# Side-chain substitutions in an antibody Fv against a thioesterase domain-containing protein

A site built from β-strands, loops and flanking helices asks a binder to do two things at once: cover exposed nonpolar side chains and replace the water around the polar groups between them. The target, a thioesterase domain-containing protein, poses this problem to an antibody Fv. All structures and outcomes here are predictions of interface quality, and none rests on experiment.

Target sequence: MSDDFKQQLQEAHAKGDYAPLLKLIPYAGLIGVECSRVGDDLLFKLPANKDNIGNPLLPAIHGGVIAGFMELSAALHLLIFTGAPGVPKIIDFSLDYLRAGQFRDTWARCQVCRQGRRVANVAVTAWQSTESEPIATARAHFKIDEPLKS

Starting design: VH: EVQLVQSGAEVKKPGASVKVSCKASGYDVKYYEMHWVRQAPGQGLEWIGGIEPNIDYKKYRQKFQGRVTMTADTSTSTVYMELSSLRSEDTAVYYCARDGAMSVTKPSVNGFAVWGQGTLVTVSS VL: DVQVTQSPSSLSASVGDRVTITCRSSQSVTNWYGRSSLSWYLHKPGKAPQLLIYEASNRASGVPDRFSGSGSGTDFTLTISSLQPEDFATYYCMQSKRGQATFGQGTKVEIK

Numbering is sequential along each chain, with no antibody scheme. Binder residues carry the prefix VH or VL, and all others belong to the target. Each trial is compared with the parent sequence, the best design up to that point.

## Trial 1: VH D56F

VH D56F is computed to be strongly unfavorable. VH Asp56, in CDR-H2, only grazes target Lys45 and Trp107, yet with phenylalanine the Fv cannot be placed reliably. Such light contacts do not explain the loss, although aspartate may support the loop's shape or complement the lysine's charge.

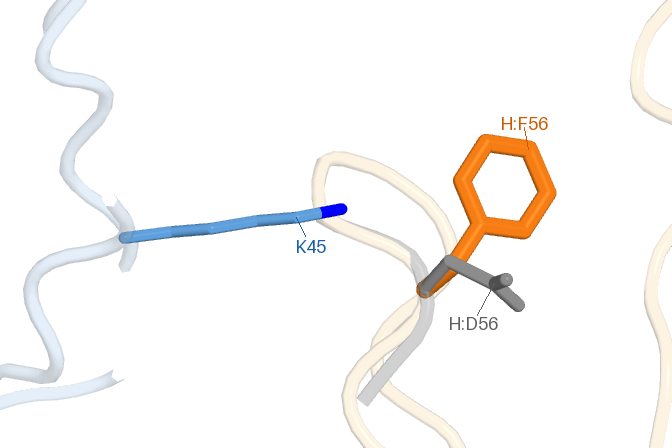
VH D56F near target Lys45, with the old side chain gray, the new one orange and target residues blue. In every panel, a dashed line is a polar contact in that particular model; a bond that most other predictions lack is treated as absent in the text.

## Trial 2: VH E33A + VL W32P

VH E33A + VL W32P comes out far behind in the prediction. In the parent sequence, VH Glu33 of CDR-H1 rests against Val38 and hydrogen-bonds to the Gly39 backbone, while VL Trp32 of CDR-L1 covers Phe81. The variant has no dependable pose. Alanine cannot make that hydrogen bond and proline constrains a loop, so either could be responsible.

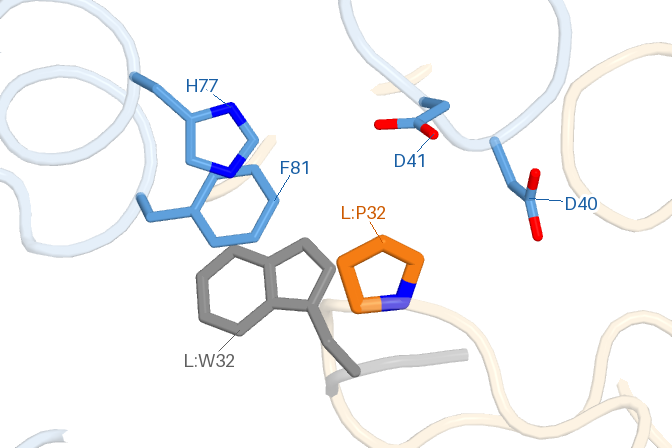
VL W32P with target Asp40, Asp41, His77 and Phe81.

## Trial 3: VL W32I + Y33F

VL W32I + Y33F is computed to be neutral, and the parent sequence stays. Both original CDR-L1 rings lie against Phe81. Their replacements keep that contact, with VL Ile32 also reaching Asp41 and VL Phe33 reaching Asp40. Phe81 apparently accepts more than one kind of nonpolar cover.

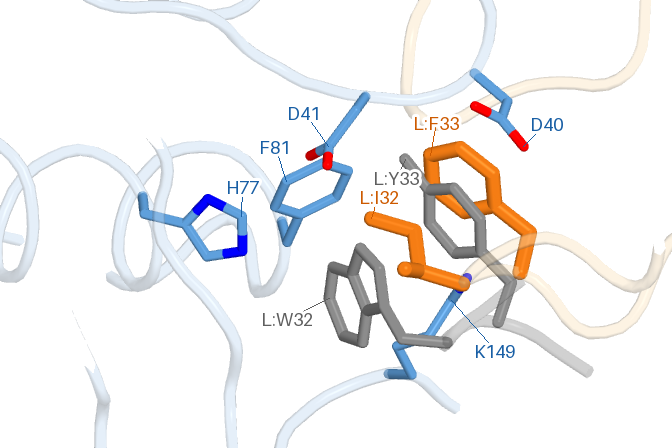
VL W32I + Y33F with target Asp40, Asp41, His77, Phe81 and Lys149.

## Trial 4: VH G100I + V104Y

The prediction puts VH G100I + V104Y far behind. Within CDR-H3, VH Gly100 has no persistent target contact and VH Val104 leans on His13. With both enlarged, the placement becomes uncertain. Isoleucine may restrict a backbone that needs glycine, or tyrosine may crowd the helix bearing His13.

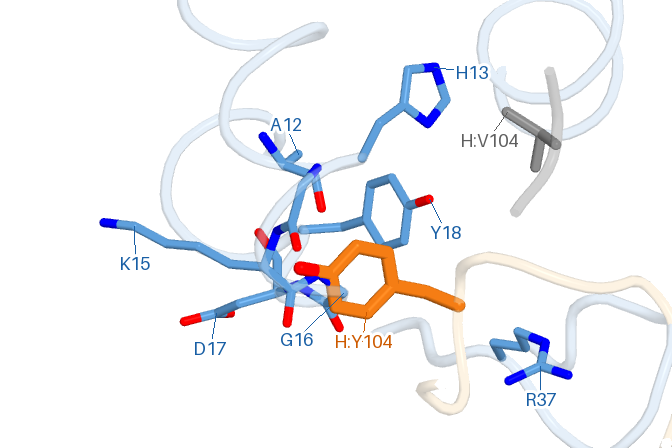
VH V104Y, superposed on the parent pose, with target Ala12 through Tyr18 and Arg37.

## Trial 5: VH D56W

VH D56W is computed to be highly unfavorable. Tryptophan replaces the aspartate bordering Lys45 and Trp107, and no trustworthy complex emerges. Two aromatic residues now give the same result individually, suggesting that this position tolerates either bulk or loss of the carboxylate poorly.

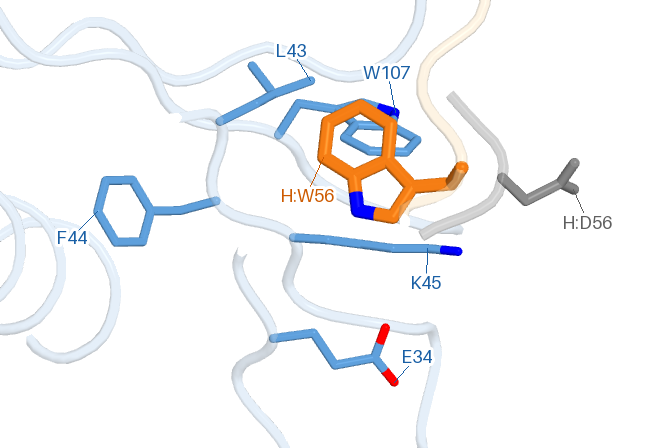
VH D56W, superposed on the parent pose, with target Glu34, Leu43, Phe44, Lys45 and Trp107.

## Trial 6: VH E33A

On its own, VH E33A comes out far behind in the prediction. Alanine lacks glutamate's reach toward Val38 and its acceptor for the Gly39 backbone, and the Fv's position is left unresolved. This substitution suffices for a loss like that of trial 2, so the effect of VL W32P remains unknown.

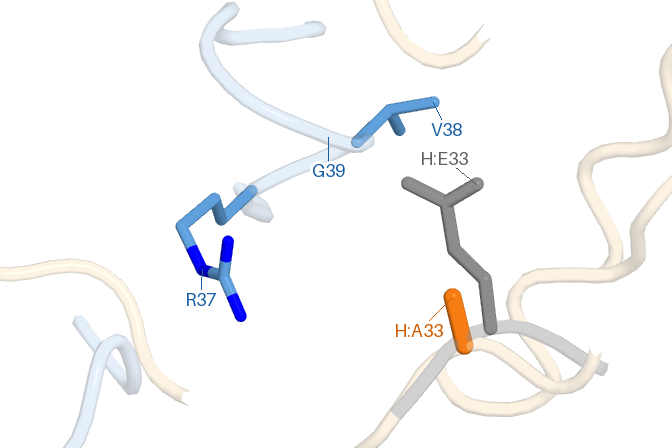
VH E33A with target Arg37, Val38 and Gly39.

## Trial 7: VH E33K + N110E

VH E33K + N110E is computed to be very unfavorable. Lysine is long but cannot accept a hydrogen bond from Gly39, and the second substitution adds a charge at VH Asn110, a CDR-H3 residue without a stable target contact. No credible pose results. The missing acceptor is a plausible cause, though the effects cannot be separated.

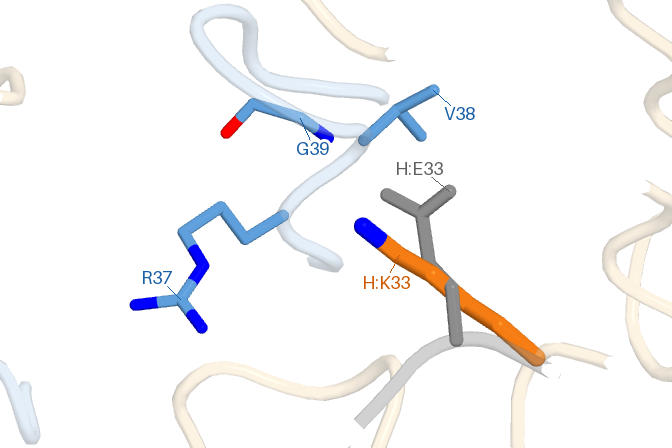
VH E33K with target Arg37, Val38 and Gly39.

## Trial 8: VH E33D + VL R98K

VH E33D + VL R98K falls far behind in the prediction. Both charges are conserved, yet the complex becomes ill defined. VL Arg98, in CDR-L3, hydrogen-bonds through its backbone to Asp40 and lies against Arg109 despite their like charges. Aspartate may be too short to reach Gly39, or lysine may pack less well than a flat guanidinium group.

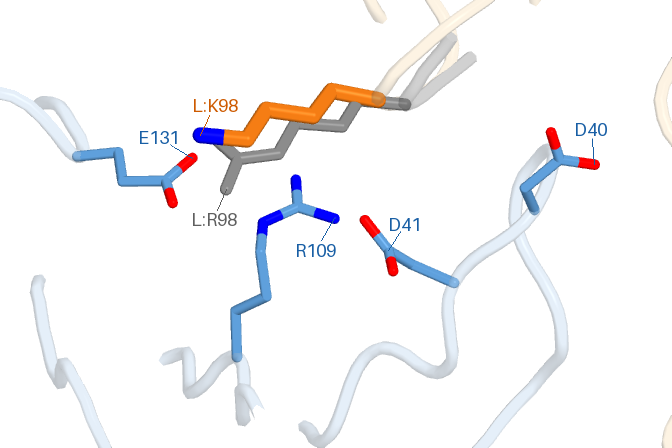
VL R98K with target Asp40, Asp41, Arg109 and Glu131.

## Trial 9: VH Y57V + VL Y33R

VH Y57V + VL Y33R is computed to be strongly unfavorable, leaving the starting design as the parent sequence. VH Tyr57 of CDR-H2 covers the nonpolar patch of Val38, Leu43 and Trp107, and VL Tyr33 meets Phe81. The variant cannot be positioned with confidence. Valine may cover too little of the patch, and arginine may be too polar beside Phe81.

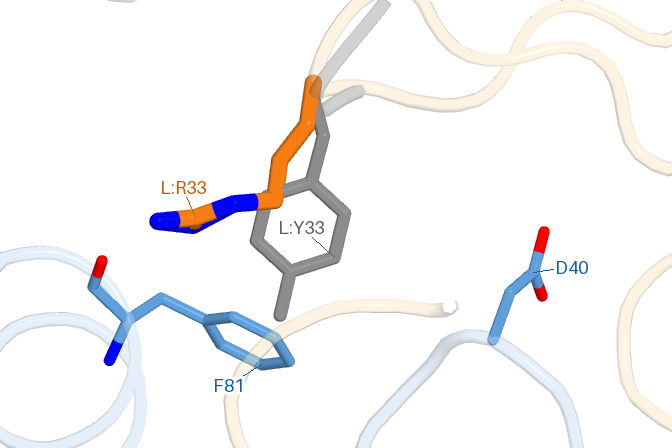
VL Y33R, superposed on the parent pose, with target Asp40 and Phe81.

## Trial 10: VH E52Q + T105Y

VH E52Q + T105Y comes out ahead in the prediction and becomes the parent sequence. In CDR-H2, VH Glu52 hydrogen-bonds to Ser36 and touches Val38, whereas VH Gln52 lies against both and hydrogen-bonds to the Arg37 backbone. An amide can donate as well as accept, which may suit an exposed strand.

In CDR-H3, VH Thr105 has no lasting contact, and VH Tyr105 only brushes Thr82 and Gly83. Elsewhere, VH Ile55 gains contact with Cys35, VH Met102 meets Lys15, and the VH Ser103 backbone hydrogen-bonds to Arg37. Neither substitution can be credited alone.

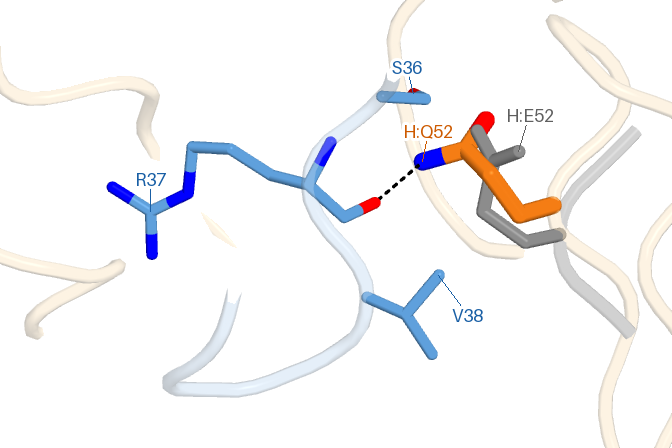
VH E52Q with target Ser36, Arg37 and Val38.

## Trial 11: VH Y32F

VH Y32F is computed to be favorable and is carried forward. VH Tyr32, in CDR-H1, makes no consistent contact. VH Phe32 just reaches Lys15, while VH Met102 loses its contact with that lysine. These contacts do not account for the gain, although removing the hydroxyl might help the loops settle together.

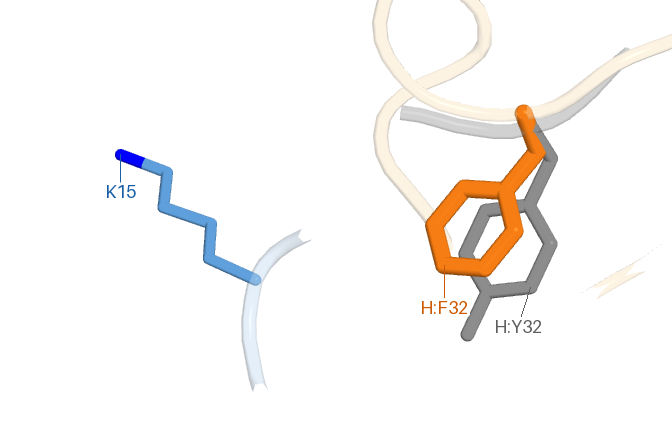
VH Y32F with target Lys15.

## Trial 12: VH Y31A + I55V

VH Y31A + I55V comes out behind in the prediction and is dropped. VH Tyr31 of CDR-H1 spans Lys15, Gly16 and Asp17 and hydrogen-bonds to the last, whereas alanine touches only Gly16. VH Ile55 of CDR-H2 contacts Cys35, Ser36, Leu43 and Trp107, with a backbone hydrogen bond to Lys45. Valine trades packing against Trp107 for Glu34 and Lys45, and its backbone bond goes to Trp107.

VH Gln52 loses its Arg37 bond, VH Tyr57 leaves Trp107 and bonds to Arg109, VH Pro107 meets His13, and VH Asp56 approaches the like-charged Asp105. The smaller side chains seem to let the interface slip, with new contacts failing to compensate.

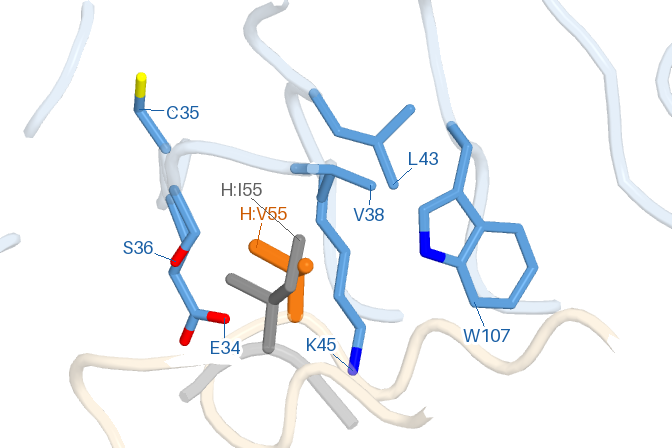
VH I55V with target Glu34, Cys35, Ser36, Val38, Leu43, Lys45 and Trp107.

## Trial 13: VH Y105K

VH Y105K comes out about level in the prediction and is not kept. In the current parent sequence VH Tyr105 skims Gln10, whereas lysine finds no regular partner. VH Gln52 loses a hydrogen bond to Ser36, while the VH Ser108 backbone gains one to Arg37 and VH Val109 meets Asp40. The aromatic ring appears dispensable here.

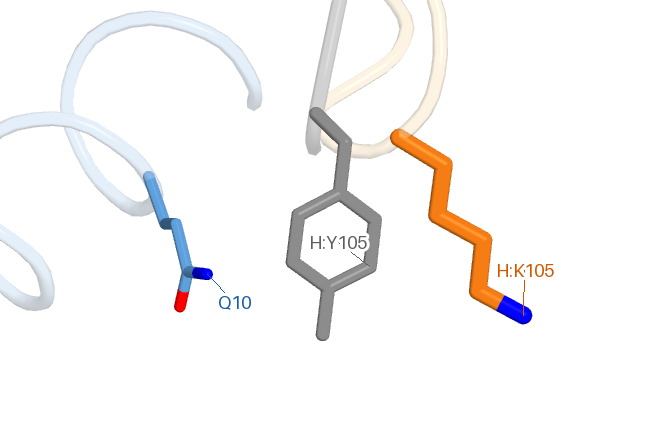
VH Y105K with target Gln10.

## Trial 14: VL K97R

VL K97R is computed to be neutral, so the parent sequence stands. VL Lys97 of CDR-L3 scarcely reaches Asp40, whereas arginine lies against it and forms a salt bridge. VL Arg98 also pairs with Asp41, and the VH Ala101 backbone bonds to Arg37. The cost of desolvating these charges may cancel their attraction.

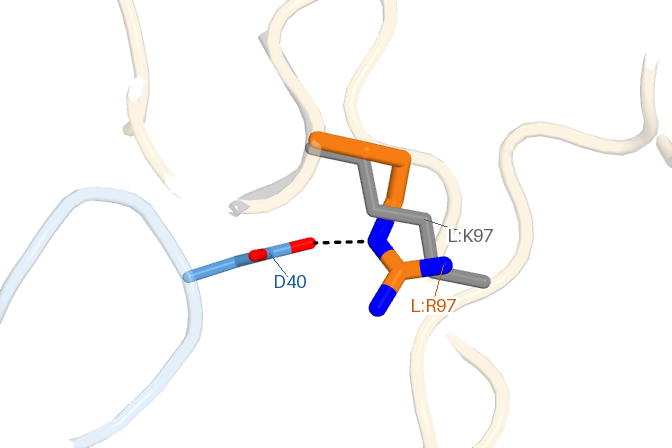
VL K97R with target Asp40.

## The design with VH Y32F + E52Q + T105Y

The best design overall comes from trial 11 and is far ahead of the start in the prediction.

Final design: VH: EVQLVQSGAEVKKPGASVKVSCKASGYDVKYFEMHWVRQAPGQGLEWIGGIQPNIDYKKYRQKFQGRVTMTADTSTSTVYMELSSLRSEDTAVYYCARDGAMSVYKPSVNGFAVWGQGTLVTVSS VL: DVQVTQSPSSLSASVGDRVTITCRSSQSVTNWYGRSSLSWYLHKPGKAPQLLIYEASNRASGVPDRFSGSGSGTDFTLTISSLQPEDFATYYCMQSKRGQATFGQGTKVEIK

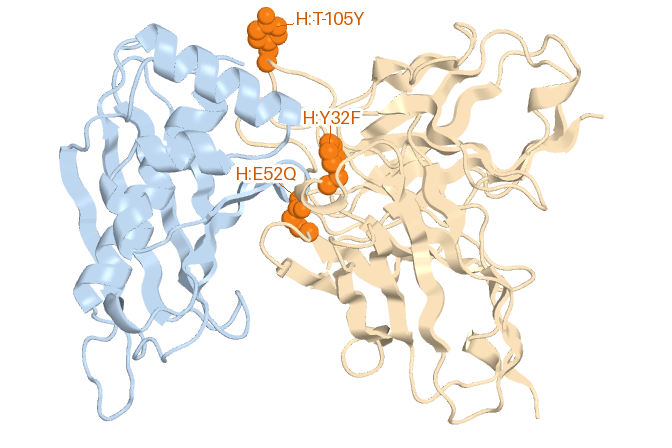
The final complex, with the target pale blue, the binder pale orange and the VH Y32F + E52Q + T105Y side chains as orange spheres.

## What the target asks of a binder

The predictions favor hydrogen-bonding partners along target Ser36 to Gly39: VH Glu33 for the Gly39 backbone, and VH Gln52, introduced together with VH Tyr105, for Ser36 and Arg37. Large side chains surround them, with VH Ile55 and VH Tyr57 over Leu43 and Trp107, and VH Tyr31 at Asp17. Phenylalanine is preferred to tyrosine at VH 32.

Phe81 is covered by VL 32 and VL 33, where an isoleucine and phenylalanine pair serves about as well as tryptophan and tyrosine. Asp40 takes hydrogen bonds from VL Ser37 and the VL Arg98 backbone, and extra salt bridges nearby bring no predicted gain.

The predictions disfavor phenylalanine or tryptophan at VH 56 and every tested variant lacking VH Glu33. On the weaker evidence of paired substitutions, they also discourage enlarging VH Gly100 and VH Val104 together, shrinking VH Tyr31 and VH Ile55 together, and combining valine at VH 57 with arginine at VL 33.